Interviewer: What is the target?

Designer: A DUF2963 domain-containing protein from Candidatus Phytoplasma sp. AldY-WA1, possibly just one domain of it. The site is mostly strands and adjoining loops, rich in aromatic residues and lysines. Every structure and outcome here is computed, and none comes from a binding measurement.

Interviewer: The target sequence is: MKFKKHTRKHGYKIIEEYNSNNQLIKQTTYYTDDKTIWYITEYNEHGKLIKETTYNFDGTINCIKEFNEDKKIIKKTCYYFNYKTI

The starting binder, a nanobody, is: QVQLVESGGGLVQTGDSLRLSCAASGRTLIESNMGWFRQAPGKERELVAAITSYTGSTYYADFAKGRFTISRDNAKNMLYLRMSSLKPEDTAVYYCAADDPDLPPNPEKLYDYWGQGTQVTVSS

Co-folded model of the target and the binder:
Amino acid sequence: MKFKKHTRKHGYKIIEEYNSNNQLIKQTTYYTDDKTIWYITEYNEHGKLIKETTYNFDGTINCIKEFNEDKKIIKKTCYYFNYKTI
Amino acid sequence: QVQLVESGGGLVQTGDSLRLSCAASGRTLIESNMGWFRQAPGKERELVAAITSYTGSTYYADFAKGRFTISRDNAKNMLYLRMSSLKPEDTAVYYCAADDPDLPPNPEKLYDYWGQGTQVTVSS
């Protein structure tokens, strides 16, 4: 059975999801308001990081990164508004 | 490697304004999530304001809302914190921080790179 744990690190709310073998498969980390998702990390059944999704403070997706077994980024998709970066 | 250097701190009076600057080298700031933190004596380091990569979405701690503004200048590779209506409670060392967009997240560090800090002292 999958299960969730609520925890805190450095004052940030974290929800961890585990598979039936007690392996972490997903971590959701919130901003200090405890409501806005900061980033989500996802792990395979061997405990290796496979995906990170970072969110903007309005809840929209900022970046999605996918990783190989050596923790190197193999795909990165980032979004930005047309704010001119000047 | 990324280096962050804060400047612009100093001694000011209650009600004054001050702009902190953070010069970054080694990487373009648009790629990094960044933030300003502060630490007063005997207290833990706390978030002041943050800005996301690319989009530039901003977040402010409650004490900073309405008084402080985070911004970045990608052409100059600079991050700023404009502080107004300063109070003695704002006295602290202020730190600039940035993540490494090529590294996995590390919840134990919050950000991958930290500056040395700049002192802000607000007298009555």

Numbering is sequential along each chain, with no antibody scheme. What does the binder mutant A50G/S53K do?

Designer: It is predicted to bind worse, with no reliable pose. In CDR2, A50 has no steady contact, while S53 hydrogen-bonds to target N62 through backbone and side chain. Lysine may be too long there, but the swaps can't be separated.

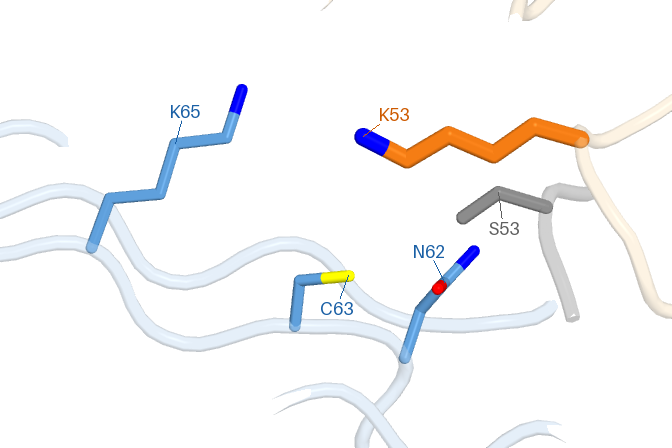
S53K near target N62, C63 and K65, with the old side chain gray, the new one orange and target residues blue. Throughout, dashed lines are the polar contacts of just the one model drawn; the text goes by what most predictions agree on, which may be fewer bonds.

Interviewer: And A50Y/S53I?

Designer: The calculation disfavors it, and again the pose is uncertain. Isoleucine lacks serine's hydroxyl and both swaps add bulk, so crowding is plausible.

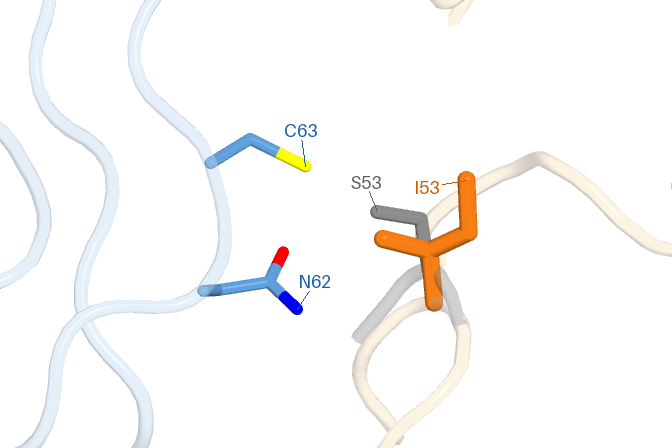
S53I beside target N62 and C63.

Interviewer: What about T55F/Y111N?

Designer: Predicted binding is about the same. In CDR2, phenylalanine gives up threonine's hydrogen bonds to target N62 and Y79 but adds packing against F81 and N82, perhaps an even trade. Binder position 111 loses only a faint touch on target W38.

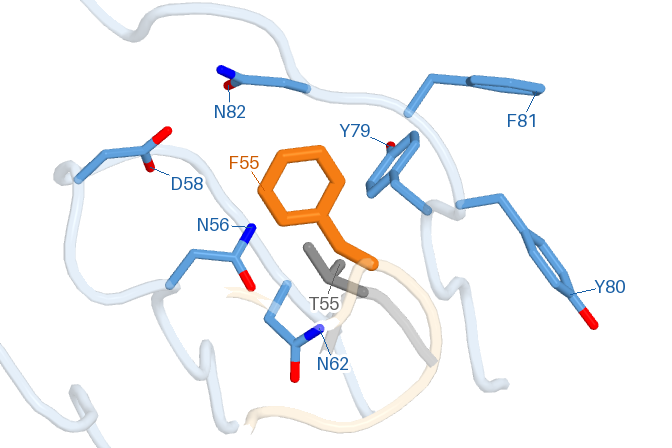
T55F among target N56, N62, Y79, F81 and N82.

Interviewer: How does S57R fare?

Designer: It is expected to be a weaker binder. This CDR2 serine lies against target N56 and hydrogen-bonds to the F57 backbone. Arginine yields no dependable pose, suggesting that this close approach needs a short side chain.

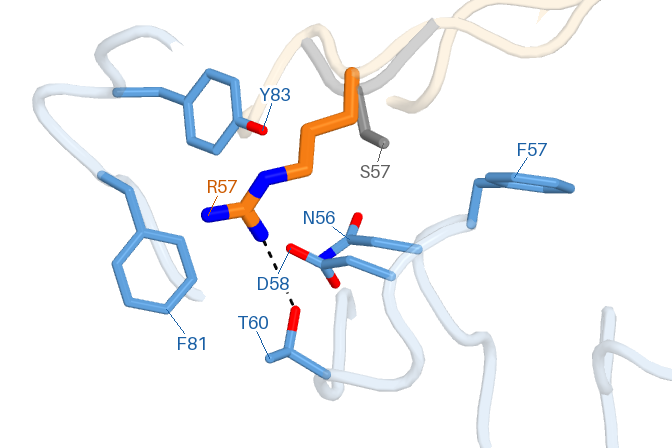
S57R near target N56, F57 and D58.

Interviewer: And T55Y/P101Y?

Designer: The calculation sees little difference. The tyrosine at 55 loses the bond to target N62 but gains one to D58 and packs against Y80 and F81. In CDR3, position 101 still bonds to target K65 through its backbone, which needs no particular side chain.

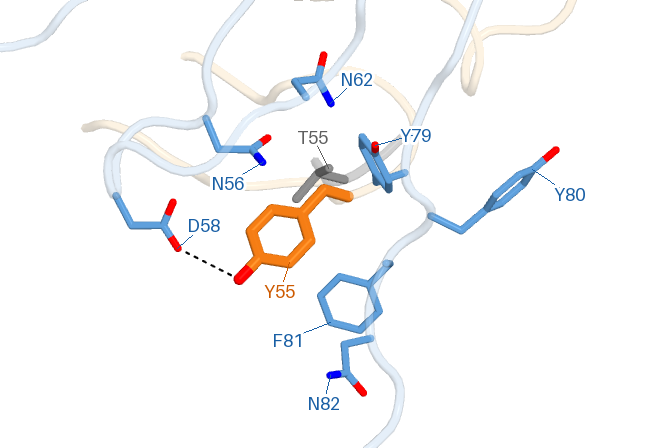
T55Y with target N56, D58, Y80 and F81.

Interviewer: What happens with P105H/P107V?

Designer: Predicted binding is stronger, and this becomes the running best. In CDR3, P105 rests on target T41, L49 and E52. Histidine instead packs against W38, Y39 and E52, and hydrogen-bonds to E52 through side chain and backbone, which proline cannot do. V107 turns a marginal contact into packing on target K9, Y12 and I14, with a backbone bond to Y39. Either swap could be responsible.

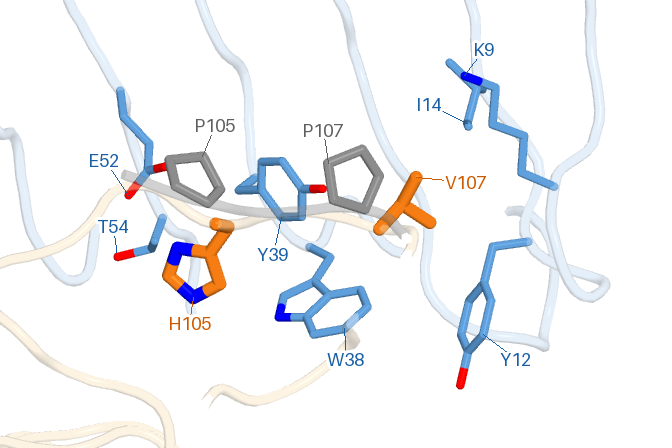
P105H and P107V against target K9, Y12, I14, W38, Y39 and E52.

Interviewer: On that background, N33L/T55R/V107T?

Designer: It comes out level in the calculation. L33, in CDR1, packs against target W38, and R55 bonds to target T60 and N82 in place of Y79. T107 retains only the target I14 contact, so gains may offset losses.

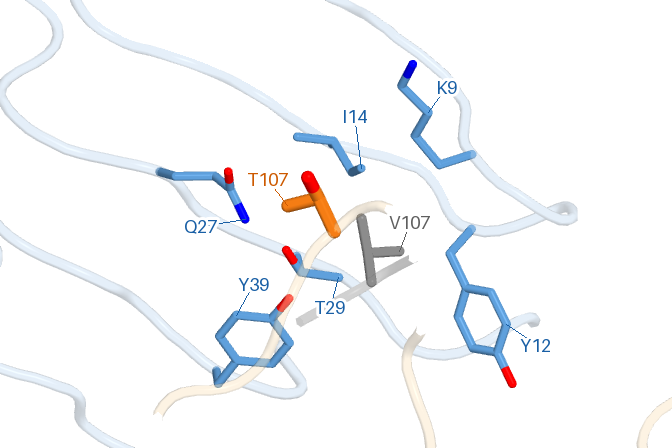
V107T near target K9, Y12, I14 and Y39.

Interviewer: And A50V alone?

Designer: Predicted binding hardly changes. Valine rests against target F57, which alanine only grazes, but that apparently adds little.

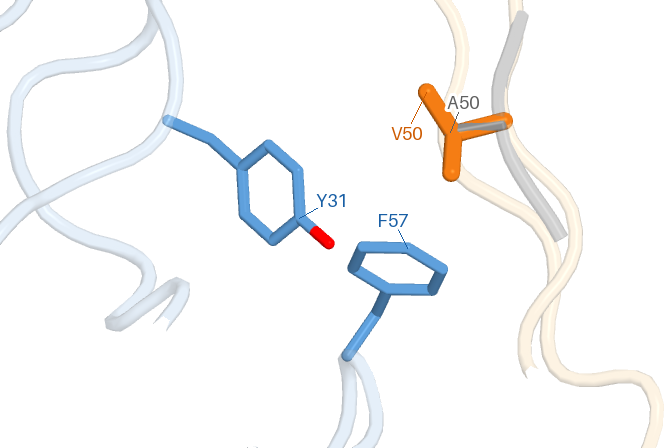
A50V beside target Y31 and F57.

Interviewer: What about T52H/T55S/P101L?

Designer: This mutant is predicted to bind worse. In CDR2, H52 exchanges threonine's bond to target N56 for bonds to target Y31 and the Y55 backbone. S55 trades its target Y79 bond for one to N56, and L101 still holds K65. Binder Y54, V107 and L110 each lose packing, so the larger histidine may shift the fit, though it isn't tested alone.

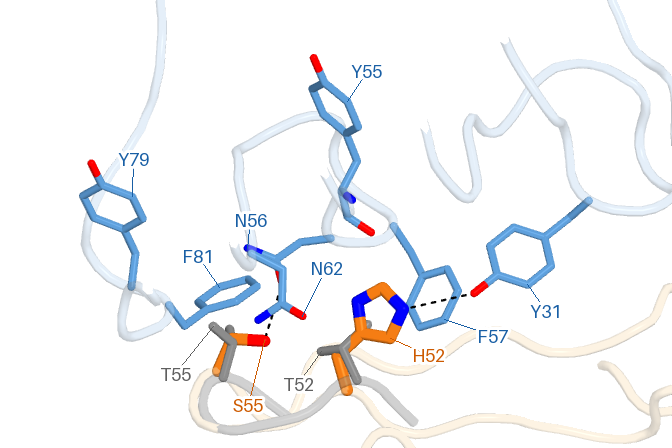
T52H and T55S among target Y31, Y55, N56, N62 and F81.

Interviewer: And L103K?

Designer: It is expected to bind about equally well. This CDR3 position only brushes target K65, and lysine adds just a faint approach to E52, with no salt bridge.

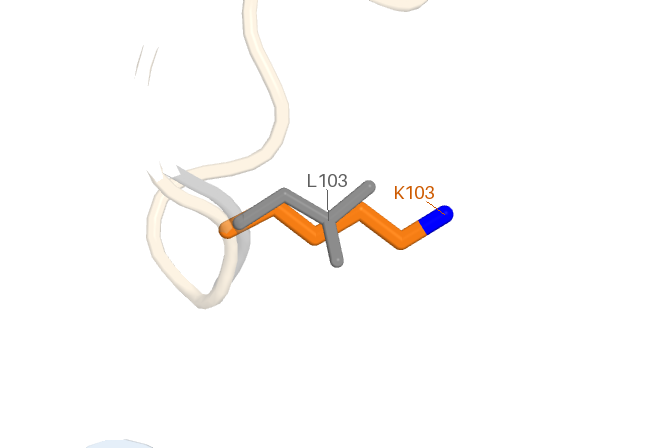
L103K, with no target residue close enough to be drawn.

Interviewer: How about P101K/P104V?

Designer: Predicted binding is weaker. V104 preserves proline's packing on target L49 and F67. K101 keeps the bond to target K65 but puts a positive charge near K76. Repulsion could explain the result, as could a floppier CDR3 without these prolines.

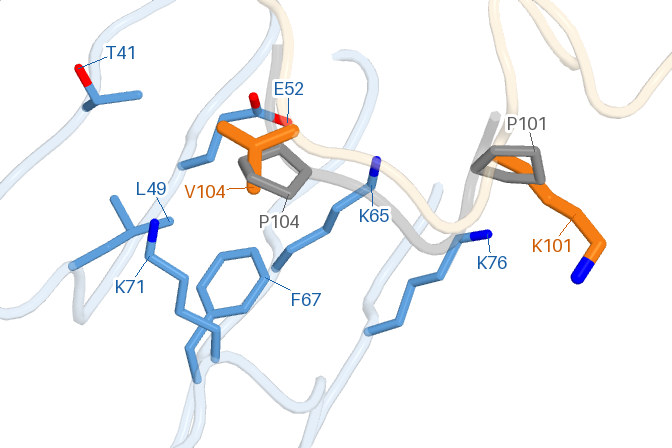
P104V and P101K near target L49, F67, K65 and K76.

Interviewer: And P101A/E108P?

Designer: The calculation strongly disfavors it and finds no trustworthy pose. In CDR3, E108 forms a salt bridge with target K9 and a hydrogen bond to H10. Proline removes the charge and constrains the backbone, a likely cause, although P101A may contribute.

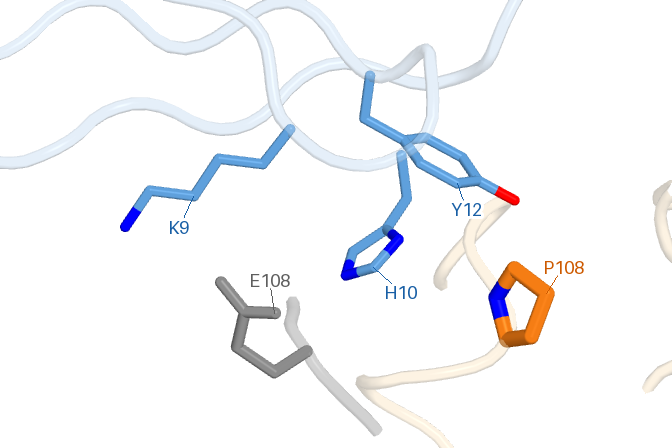
E108P near target K9, H10 and Y12, with the mutant laid onto the earlier design's pose.

Interviewer: What does N33D do?

Designer: It is predicted to bind better and takes over as the running best. The aspartate only grazes target W38 and N62, so its own contacts don't explain the gain. The effect may be indirect: binder T55 now bonds to target N56 and N62 and packs against Y80, while releasing Y79.

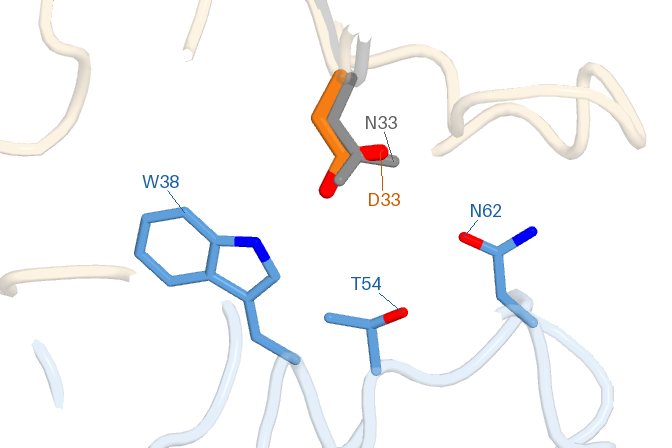
N33D near target W38, T54 and N62.

Interviewer: And Y59H/D102A/H105Y?

Designer: Expect a much weaker binder. In CDR2, H59 loses tyrosine's hydrogen bonds to target T32 and D33. Y105 still packs against target W38 and Y39 but loses the side-chain bond to E52. Position 102 stays peripheral. Either polar loss could matter.

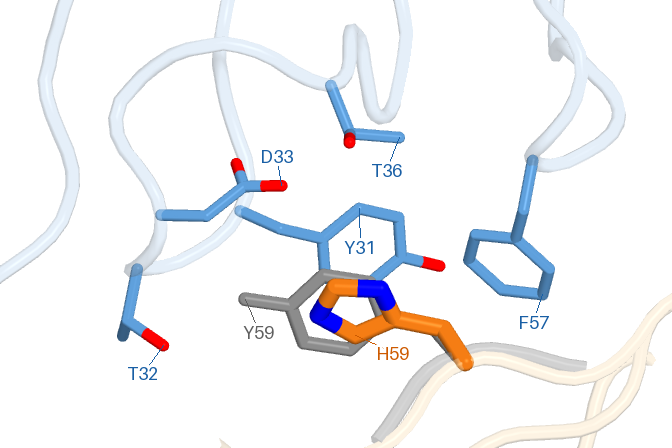
Y59H beside target Y31, T32, D33, T36 and F57.

Interviewer: What about D33V/N106G/L110Q?

Designer: Predicted binding is far weaker. V33 and G106 scarcely reach the target, while Q110 keeps leucine's contact with target Y12, packs against W38 and bonds to Y39. However, binder T55 loses the contacts it gained with N33D. Removing the aspartate may hurt, or glycine may loosen CDR3.

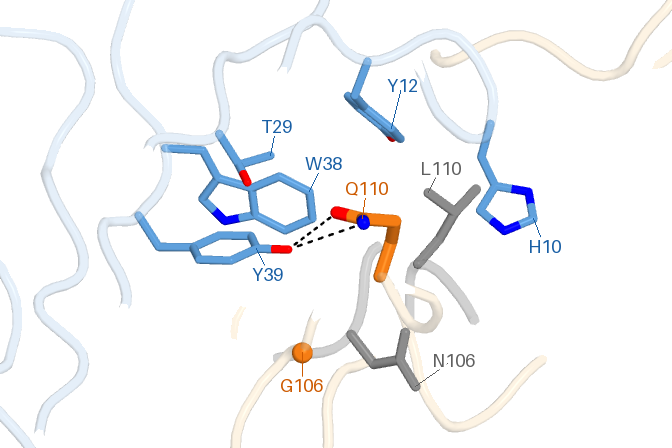
L110Q and N106G near target Y12, W38 and Y39.

Interviewer: And V107P?

Designer: The prediction is essentially unchanged, so valine stays. Proline still packs against target K9 and I14 but loses Y12, T29 and the backbone bond to Y39. Since this reversal costs so little, histidine probably supplied most of the gain from P105H/P107V.

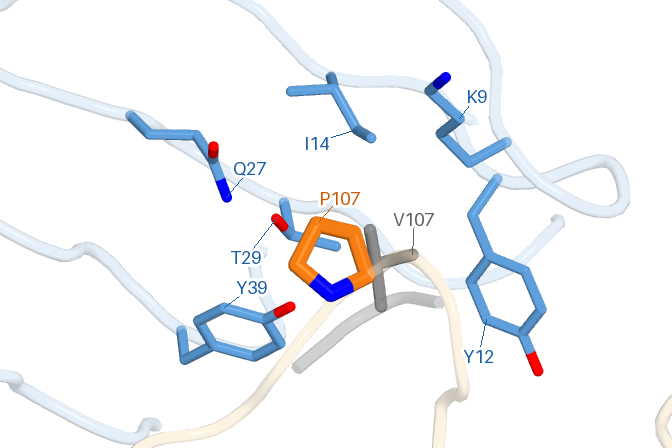
V107P among target K9, Y12, I14, T29 and Y39.

Interviewer: How does I30V/M34N/S53A fare?

Designer: It is favored by the calculation and becomes the running best. The CDR1 positions 30 and 34 have no steady target contact before or after. A53 keeps the backbone bond to target N62, so serine's hydroxyl seems dispensable. Binder D33 gains a hydrogen bond to target W38, and E108 and L110 add packing on K9 and H10. No single swap can take the credit.

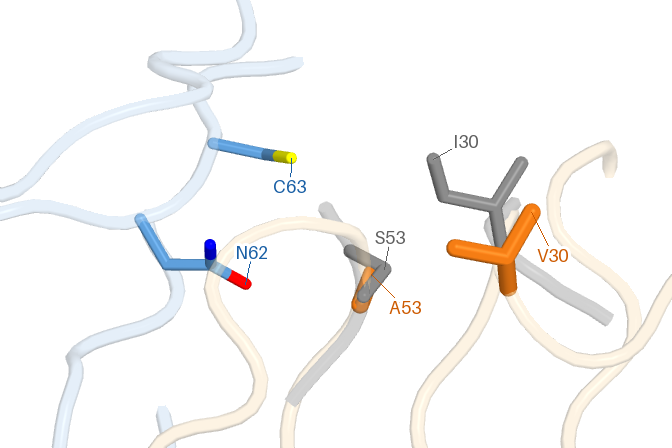
S53A and I30V, shown with target N62 and C63.

Interviewer: And A53Y?

Designer: It is predicted to bind far worse. Tyrosine keeps the bond to target N62 and adds packing on C63, K76 and C78. But binder Y54 loses target C63, and binder D33 and T52 lose their bonds to W38 and N56. The ring probably displaces its neighbors, consistent with the lysine and isoleucine mutants here.

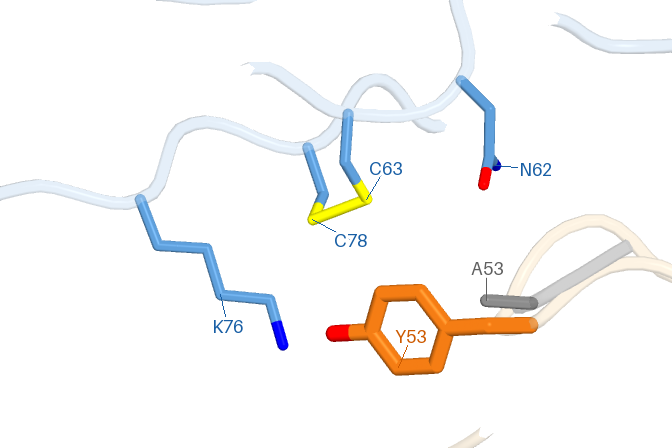
A53Y against target N62, C63, K76 and C78.

Interviewer: Which design is best overall?

Designer: The one carrying I30V/N33D/M34N/S53A/P105H/P107V. It is predicted to bind far better than the start, with a confidently modelled interface.

Its sequence is: QVQLVESGGGLVQTGDSLRLSCAASGRTLVESDNGWFRQAPGKERELVAAITAYTGSTYYADFAKGRFTISRDNAKNMLYLRMSSLKPEDTAVYYCAADDPDLPHNVEKLYDYWGQGTQVTVSS

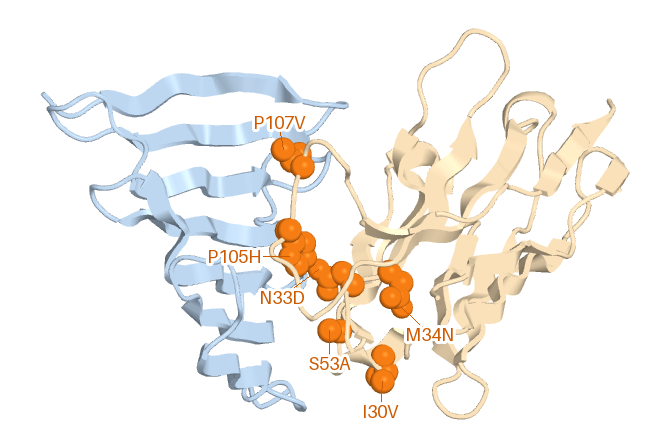
The final complex, with the target pale blue, the binder pale orange and side chains that differ from the start as orange spheres.

Interviewer: What does this target want from a binder?

Designer: In CDR2, the predictions favor small residues at 52, 53 and 57, close to target N56, F57 and N62. Tyrosine at 54 covers target C63, C78 and Y80, and tyrosine at 59 bonds to the loop around target T32. In CDR1, they favor aspartate at 33, beside target W38.

In CDR3, they favor histidine at 105, which both packs against target W38 and Y39 and bonds to E52, and glutamate at 108 opposite target K9. Nonpolar residues at 104 and 110 cover target L49, F67 and Y12. Binder positions 55, 103 and 107 look more tolerant.

The predictions argue against bulk at 53 and arginine at 57 and, less certainly because those swaps came with others, against lysine at 101 and proline at 108. Extra contacts seem to help only when the neighboring ones survive.